# Editing a minibinder against a DUF4276 domain-containing protein

The target is a DUF4276 domain-containing protein from Fibrobacter.

Target sequence: MGKTKKVILFIVEGITDKTALGTVLDTILSNEKIHFAITEGDITTKDDVNASNVIRRINEIVKSTQERYHFKASDLLEVVHLIDTDGAFIPDAAVINNPDAAHVQYTLQNIQTNDVEKIVERNQKKQSLVKLLRSKTEINKKPYKMFYFSRNQEHVLHNEAKELTTSEKNALADQFDDLYGDAPEAFLEFIKSKNFAVPGDYAETWNFIENGTHSLERWSNFHLYFE

Starting binder: MVNLEELLDKEYVGFAMMRNILKSLKTAEELLDLFRQIKEIVRKRGPSEYYDDKRNQIEREYRKRFGKDVEEVYRLTQ

Folding the sequences together gives this model.
């Protein structure tokens, strides 16, 4: 890697997120002075992550990525963290018992599960993590900013609210990459779409998603990164 | 013929550059050769997320164009 280039690091939740966004973001952000790097780090949904350790976990991901991509801490320009909302902000009463649900099921109005207490506790933990992280402007003295996809990235990017298999996620991510990977202007128009881009400033977009059932609905504030 | 190891030694190969390299290759044999190259790099230097990204892009392209798992083709042609 060139010794004079800075690095913008994106943390995404999974491999299909990287597949969908990696090429177009590299096209937009990389130049003679900047490298784009993207790594997966599912932080806000992990059982062993909580408000007391989340900053350490993010720092561990950043450090591991520095080692794997061979860049120094001084080369890091900023960290951008993309998360899914997963319905975490709905009222507890909207988490519905369904004893026959083998897997958690999502609608635009509720979450159905065979273990309501587990889902309510998971939602409460994610609420605490988001409250902490949405207010952070730096982590380890480097600029940090978090943005969301609601209900998840596939819902926003592909308008697909249903539960998807790994094969379906991979196929949709490949199709998105084919469409936008070489088309940064079209991507920027897409990500700002009034169909899901929440109006307002950063704080207003977070207040919006944390209210009612919006964290089950198709919304994003990622467009604010490009303003 | 692309020499992936020499390219990786000269510069950072991001997602966009790798996509352009893949677009320049026309045949299943060319993509398989590139897959062999990334496997050899990992064998020599050890695994990394950076190398995994390149391998994944090759695998996705091979499956898209030829409908097959390049890893399986690799094993059958060793």
């Amino acid at each position: 890697m060139g010794k004079t280039k800075k690095v913008i690091l994106f943390i995404v939740e999974g491999i299909t997120d990287k597949t969908a966004l990696g090429t177009v973001l590299d096209t937009i952000l990389s130049n003679e002075k900047i490298h784009f790097a993207i790594t997966e780090g599912d932080i806000t949904t992990k059982d062993d992550v909580n408000a007391s350790n989340v900053i350490r976990r993010i720092n561990e991901i950043v450090k591991s990525t520095q080692e794997r991509y061979h860049f120094k801490a001084s080369d890091l320009l900023e960290v951008v963290h993309l998360i899914d909302t997963d319905g975490a902000f709905i009222p507890d009463a909207a988490v519905i018992n369904n004893p026959d649900a083998a897997h958690v099921q999502y609608t635009l109005q509720n979450i159905q599960t065979n273990d309501v207490e587990k889902i309510v506790e998971r939602n409460q933990k994610k609420q605490s993590l988001v409250k902490l992280l949405r207010s952070k402007t730096e982590i380890n003295k480097k600029p940090y900013k978090m943005f969301y996809f609601s209900r998840n990235q596939e819902h926003v990017l592909h308008n697909e609210a249903k539960e998807l298999t790994t094969s379906e996620k991979n196929a949709l991510a490949d199709q998105f990459d084919d469409l936008y990977g070489d088309a940064p202007e079209a991507f920027l128009e897409f990500i700002k779409s009034k169909n899901f881009a929440v109006p307002g400033d950063y704080a207003e977009t977070w207040n919006f998603i944390e209210n009612g059932t919006h964290s089950l609905e198709r919304w994003s504030n990622f467009h604010l990164y490009f303003e | 013929m692309v020499n992936l190891e020499e390219l990786l030694d000269k510069e950072y190969v991001g997602f966009a550059m790798m996509r352009n390299i893949l677009k320049s290759l026309k045949t299943a044999e060319e993509l398989l050769d590139l897959f062999r190259q990334i496997k050899e790099i990992v064998r020599k230097r050890g695994p990394s997320e950076y190398y995994d990204d390149k391998r994944n892009q090759i695998e996705r392209e091979y499956r898209k164009r030829f409908g097959k798992d390049v890893e399986e083709v690799y094993r059958l042609t060793q």

All structures and effects described here are computed predictions, not measurements, and real binding may differ.

## Trial 1: Y12F/D53S

With Y12F/D53S, interaction with the target is predicted to be strongly disfavoured. In a binder loop, Phe12 still rests against the target's His35 and Tyr69 but lacks the hydroxyl that bonded to the Phe36 backbone. In binder helix 4, Ser53 replaces a salt bridge to target Lys18 with a hydrogen bond and loses the bond to Tyr69. Either edit could be responsible.

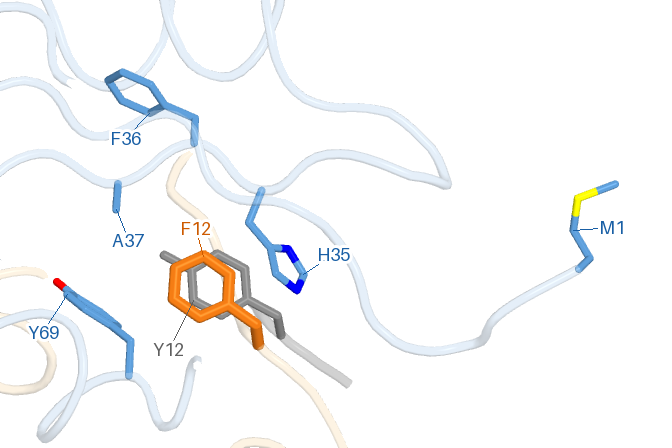
Y12F near target His35, Phe36 and Tyr69, with the old side chain gray, the new one orange and target residues blue. These views use one predicted model apiece and draw its polar contacts as dashes; the text goes by what most predictions agree on, which may be fewer bonds.

## Trial 2: G14R/E49I

Once G14R/E49I is introduced, the binder is expected to be much weaker. Loop residue Gly14 only grazed target Asp26, while Glu49 in helix 4 formed salt bridges with target Lys18 and Arg68. The variant has no reliable pose, so its contacts cannot be read.

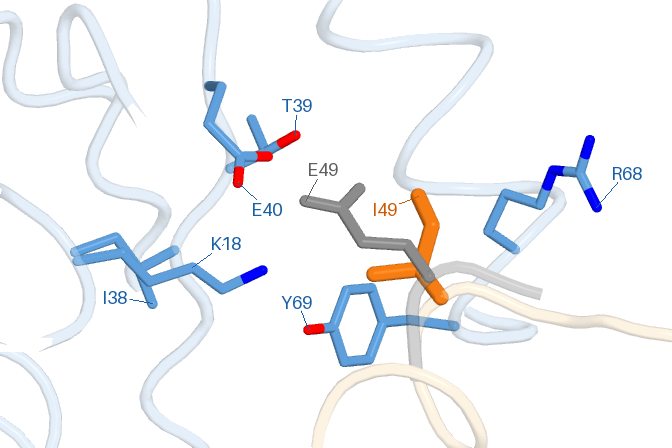
E49I with target Lys18, Thr39, Arg68 and Tyr69.

## Trial 3: G14H

Owing to G14H, the modelled complex weakens greatly. His14 reaches target Asp26, Phe36 and Ala37 and bonds to the Phe36 backbone. However, binder Tyr12 loses its own bond to that backbone, and binder Arg60 its salt bridge to target Asp177. The new contacts seem to come at the expense of existing ones.

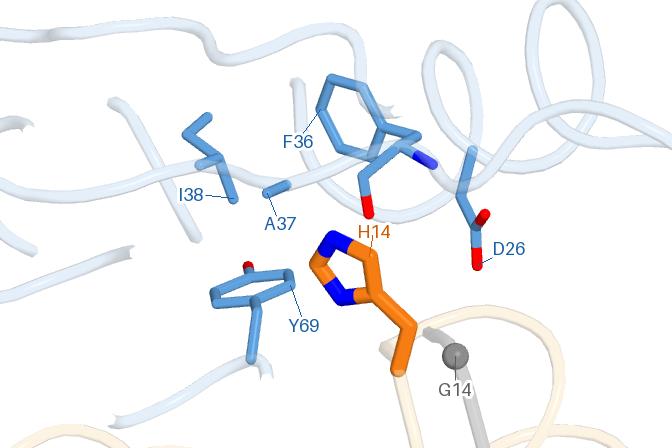
G14H beside target Asp26, Phe36 and Ala37.

## Trial 4: R19K

Introduced into the binder, R19K leaves predicted affinity about the same. Arg19, in helix 2, formed salt bridges with target Asp177 and Asp182, whereas Lys19 only brushes them. Those bridges apparently add little, as is common for charge pairs exposed to water. The edit is not kept.

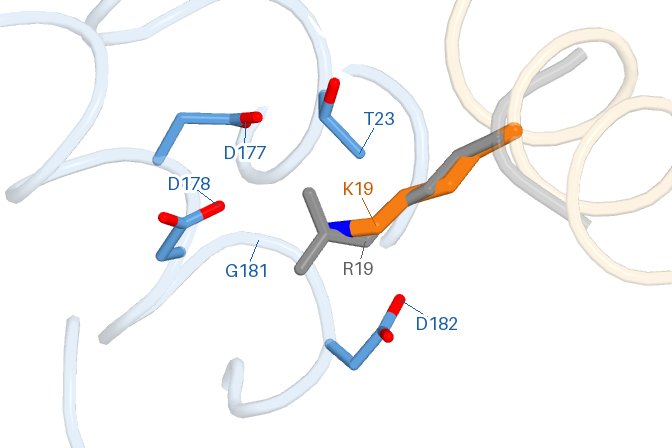
R19K near target Thr23, Asp177 and Asp182.

## Trial 5: G14A

The G14A form is predicted to grip the target far less tightly. Ala14 grazes target Asp26 as glycine did, but binder Phe15 and Arg19 lose their packing against target Asp26 and Asp182, respectively. If even a methyl group is costly, the loop may need a backbone shape that glycine adopts most easily.

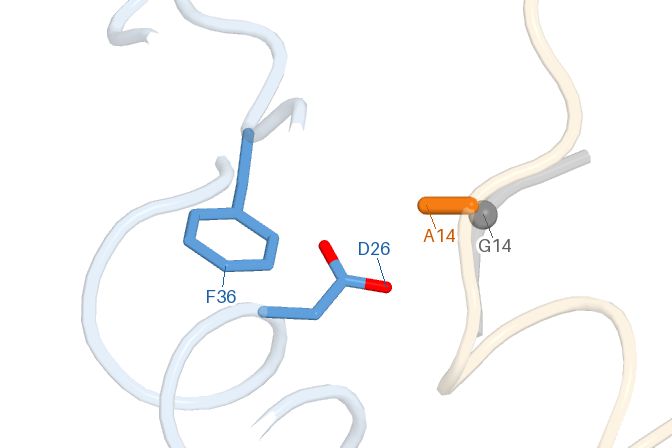
G14A with target Asp26 and Phe36.

## Trial 6: G14R/K23R

With G14R/K23R, computed affinity falls far below that of the best design so far, still the starting binder. Arg14 gains a salt bridge to target Asp26, and Arg23 in helix 2 adds target Asp178 to the Asp182 pairing that lysine had. Yet the binder loses the Tyr12 backbone bond seen to break with G14H and the packing lost with G14A. That suggests position 14 again, although K23R is not tested alone.

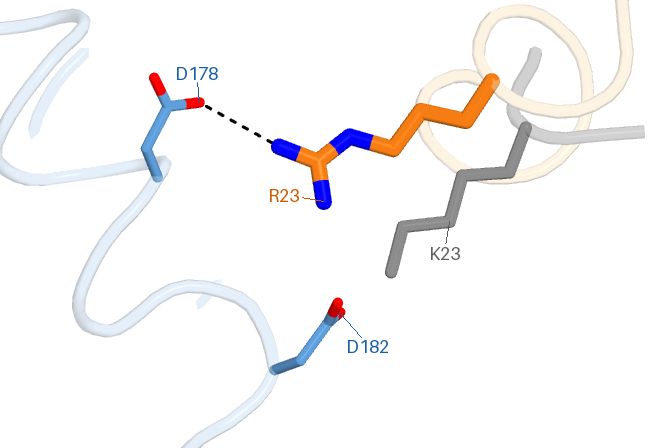
K23R beside target Asp178 and Asp182.

## Trial 7: F15R

Under F15R, the modelled interaction is heavily disfavoured. Phe15, in helix 2, lies against target Lys18, Gly22, Thr23, Asp26 and Ile38. Arg15 keeps the backbone bond to Asp26 but stops packing on Asp26 and Ile38, and brings a positive charge close to Lys18. Repulsion and poorer nonpolar packing probably both hurt.

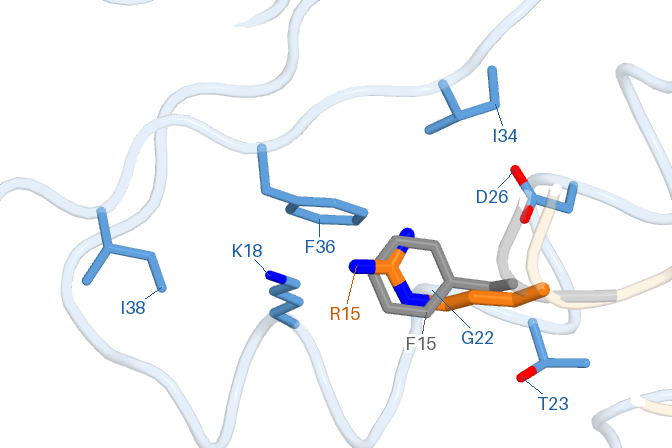
F15R among target Lys18, Gly22, Thr23, Asp26 and Ile38.

## Trial 8: M17K

Once M17K is made, the binder is expected to be neither tighter nor weaker. Either side chain at this helix 2 position hardly meets target Asp26, so the added charge finds no real partner. Met17 stays.

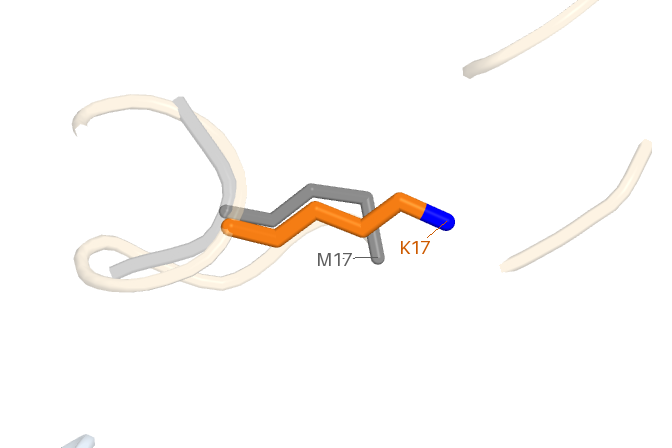
M17K, with no target residue close enough to be drawn.

## Trial 9: E49G

Owing to E49G, the predicted complex strengthens, making this the best design so far. The binder gives up Glu49's salt bridges to target Lys18 and Arg68 and its hydrogen bond to Thr39. In exchange, Gly49 bonds backbone to backbone with Arg68, binder Asp52 takes over the Arg68 salt bridge, and binder Asp53 packs against target Tyr69. Removing the side chain plausibly lets helix 4 settle closer.

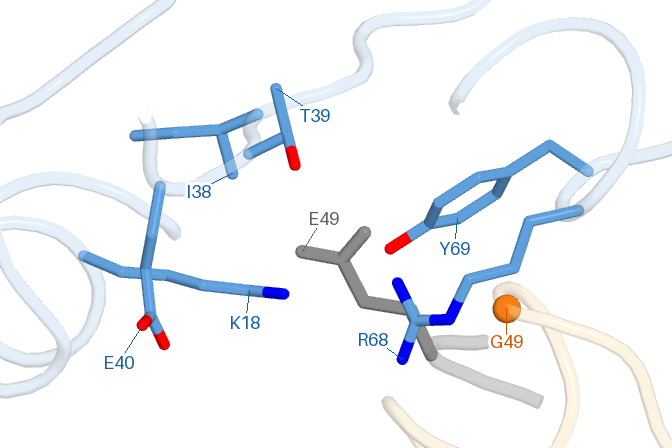
E49G near target Lys18, Thr39, Arg68 and Tyr69.

## Trial 10: D53V

Introduced into the E49G design, D53V severely compromises predicted affinity. Valine cannot reproduce Asp53's salt bridge to target Lys18 or its hydrogen bond to Tyr69, and it suits helices poorly. No dependable pose emerges, so these reasons are inferences, though they agree with the earlier variant carrying Ser53.

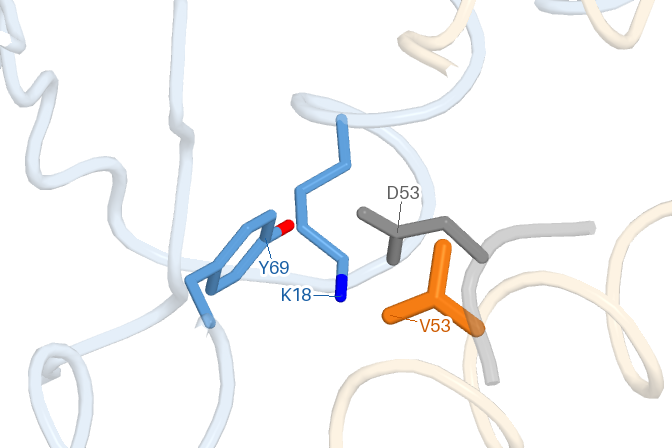
D53V with target Lys18 and Tyr69.

## Trial 11: R19Y/Y50L

The R19Y/Y50L form is expected to grip the target more tightly, and both edits join E49G in the best design so far. Tyr19 trades arginine's salt bridges for packing across target Thr23, Asp177, Gly181 and Asp182, while keeping a hydrogen bond to the Asp178 backbone. In helix 4, Leu50 only skims target Tyr69, as Tyr50 did. The ring's fit looks attractive, but the gain belongs to the pair.

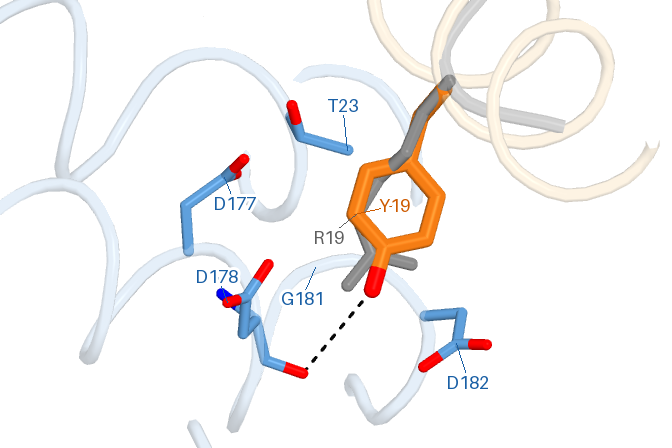
R19Y beside target Thr23, Asp177, Asp178, Gly181 and Asp182.

## Trial 12: Y19K

With Y19K, computed affinity roughly matches the best design so far. Lys19 keeps the contact with target Thr23 and replaces the ring's other contacts with salt bridges to Asp177 and Asp178. The ring therefore seems dispensable, another reason not to credit it alone for the previous gain. Tyr19 stays.

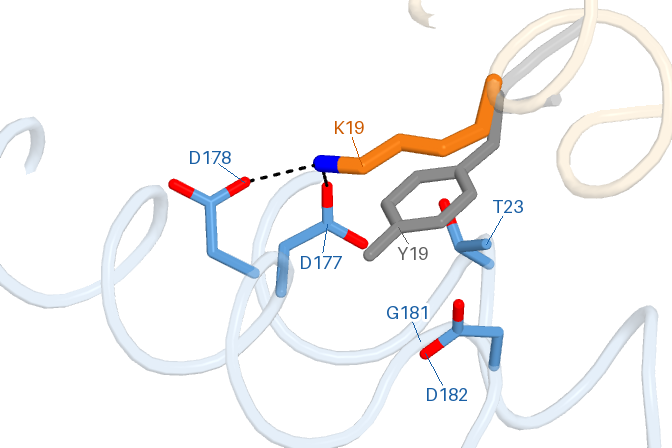
Y19K near target Thr23, Asp177 and Asp178.

## Trial 13: G49S

Under G49S, the interaction is predicted to be much less favourable. Ser49 still hydrogen-bonds to target Arg68, but the backbone-to-backbone bond disappears, along with binder Asp52's salt bridge to Arg68. Binder Phe15 also leaves target Phe36. Even a small side chain appears to disturb the close fit that glycine allows.

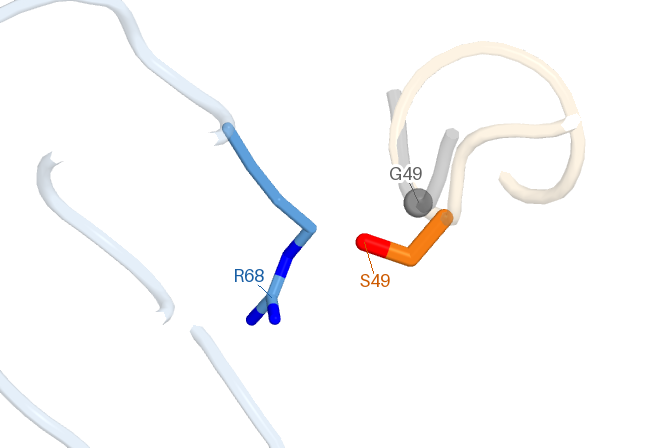
G49S with target Arg68, the old binder laid onto the new pose.

## Trial 14: Y12D/Y19M

Once Y12D/Y19M is introduced, modelled binding is about as tight as before. Tyr12, by now packing only on target His35, gives way to an aspartate that hydrogen-bonds to His35 and pairs with target Lys5. Met19 retains packing on target Thr23 and Gly181. Both positions seem tolerant here, though the effects could offset each other. Neither edit is kept.

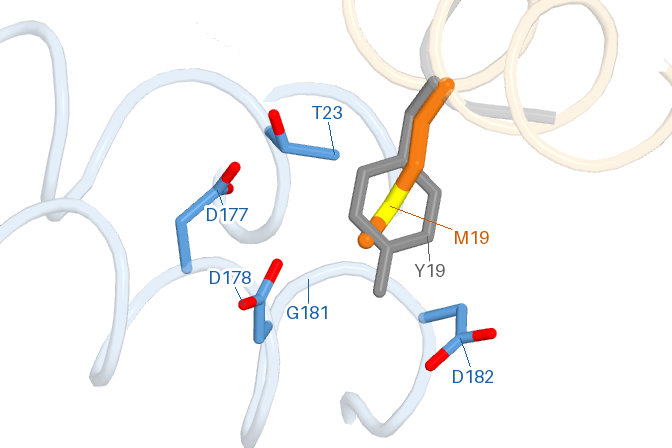
Y19M beside target Thr23, Gly181 and Asp182.

## Trial 15: N20E

With N20E, the predicted complex holds much as before. Asn20, in helix 2, had no steady target contact, and Glu20 sits near the like-charged target Asp182. Perhaps the side chain is exposed enough for water to screen the repulsion. Asn20 stays.

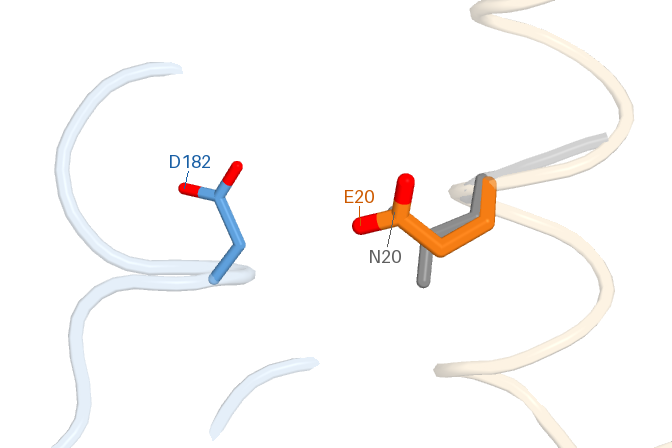
N20E near target Asp182.

## Trial 16: Y12E/R60L

Introduced together, Y12E/R60L sharply reduces expected affinity. Arg60, in helix 4, packed on target Thr19, hydrogen-bonded to Asn170 and formed a salt bridge with Asp174. The binder now adopts a different pose, with Leu60 against target Leu179, Tyr180 and Ala186, and Glu12 without a steady partner. Since an acid at position 12 was tolerated earlier, losing Arg60 is the likelier cause, though it is not isolated.

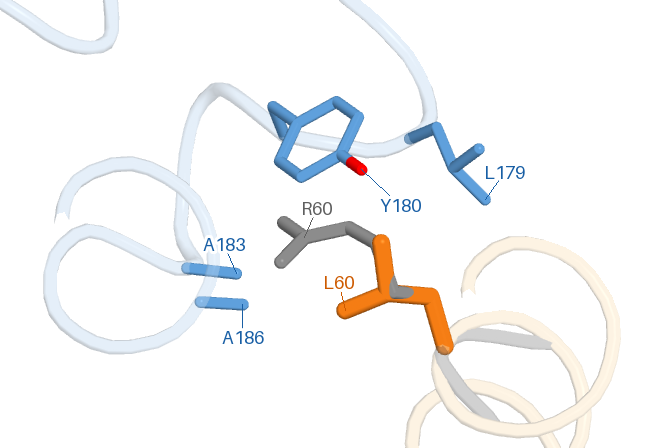
R60L with target Leu179, Tyr180 and Ala186, the old binder laid onto the new pose.

## Trial 17: L50R/R60T

The L50R/R60T form is predicted to hold the target far less tightly. Arg50 packs on target Tyr69, which leucine only skimmed, but the short, neutral Thr60 loses the bonds to target Asn170 and scarcely reaches Asp174. Both variants lacking Arg60 fare poorly, suggesting that its reach and charge matter, although each carries another edit.

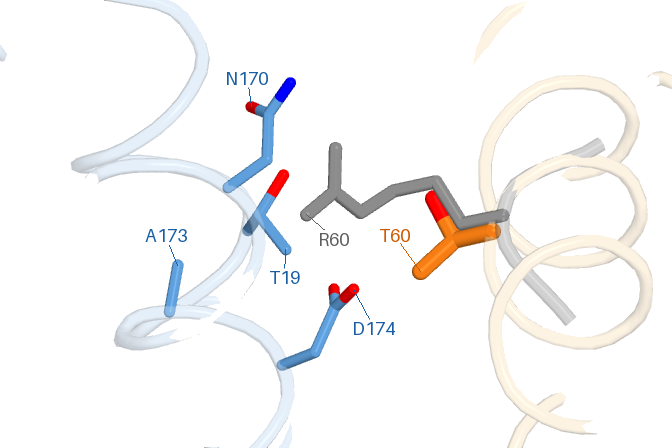
R60T near target Thr19, Asn170 and Asp174.

## The resulting design

The best design overall carries R19Y/E49G/Y50L. It is predicted to bind far better than the starting binder, with a confidently modelled interface.

Final binder: MVNLEELLDKEYVGFAMMYNILKSLKTAEELLDLFRQIKEIVRKRGPSGLYDDKRNQIEREYRKRFGKDVEEVYRLTQ

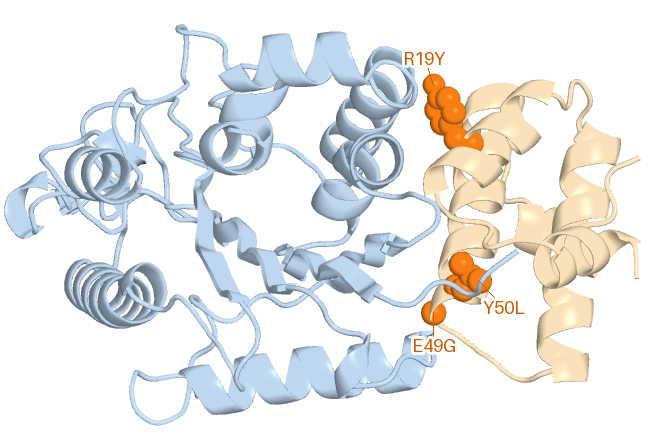
The final complex, with the target pale blue, the binder pale orange and side chains that differ from the start as orange spheres.

## What this target wants

The predictions favour an aromatic, uncharged Phe15 on the binder, lying between the target's Lys18–Asp26 helix and its Phe36–Ile38 strand. They also favour glycine at binder position 14, which seems to support that arrangement, and at 49, where the backbone meets target Arg68.

The favoured charges are acidic binder residues facing target Arg68 and Lys18 (Asp52 and Asp53) and a long, basic Arg60 facing target Asn170 and Asp174. Binder Lys23 and Lys64 pair with target Asp182 and Asp178, but neither they nor Asp52 are tested individually. Binder positions 17, 19 and 20 tolerate the substitutions tried, while the evidence at 12 and 50 comes only from paired edits.

The predictions argue against side chains at 14 or 49, a positive charge at 15, and neutral replacements at 53 or, less certainly, 60. Here, extra contacts can mislead when they displace the ones that seat the binder.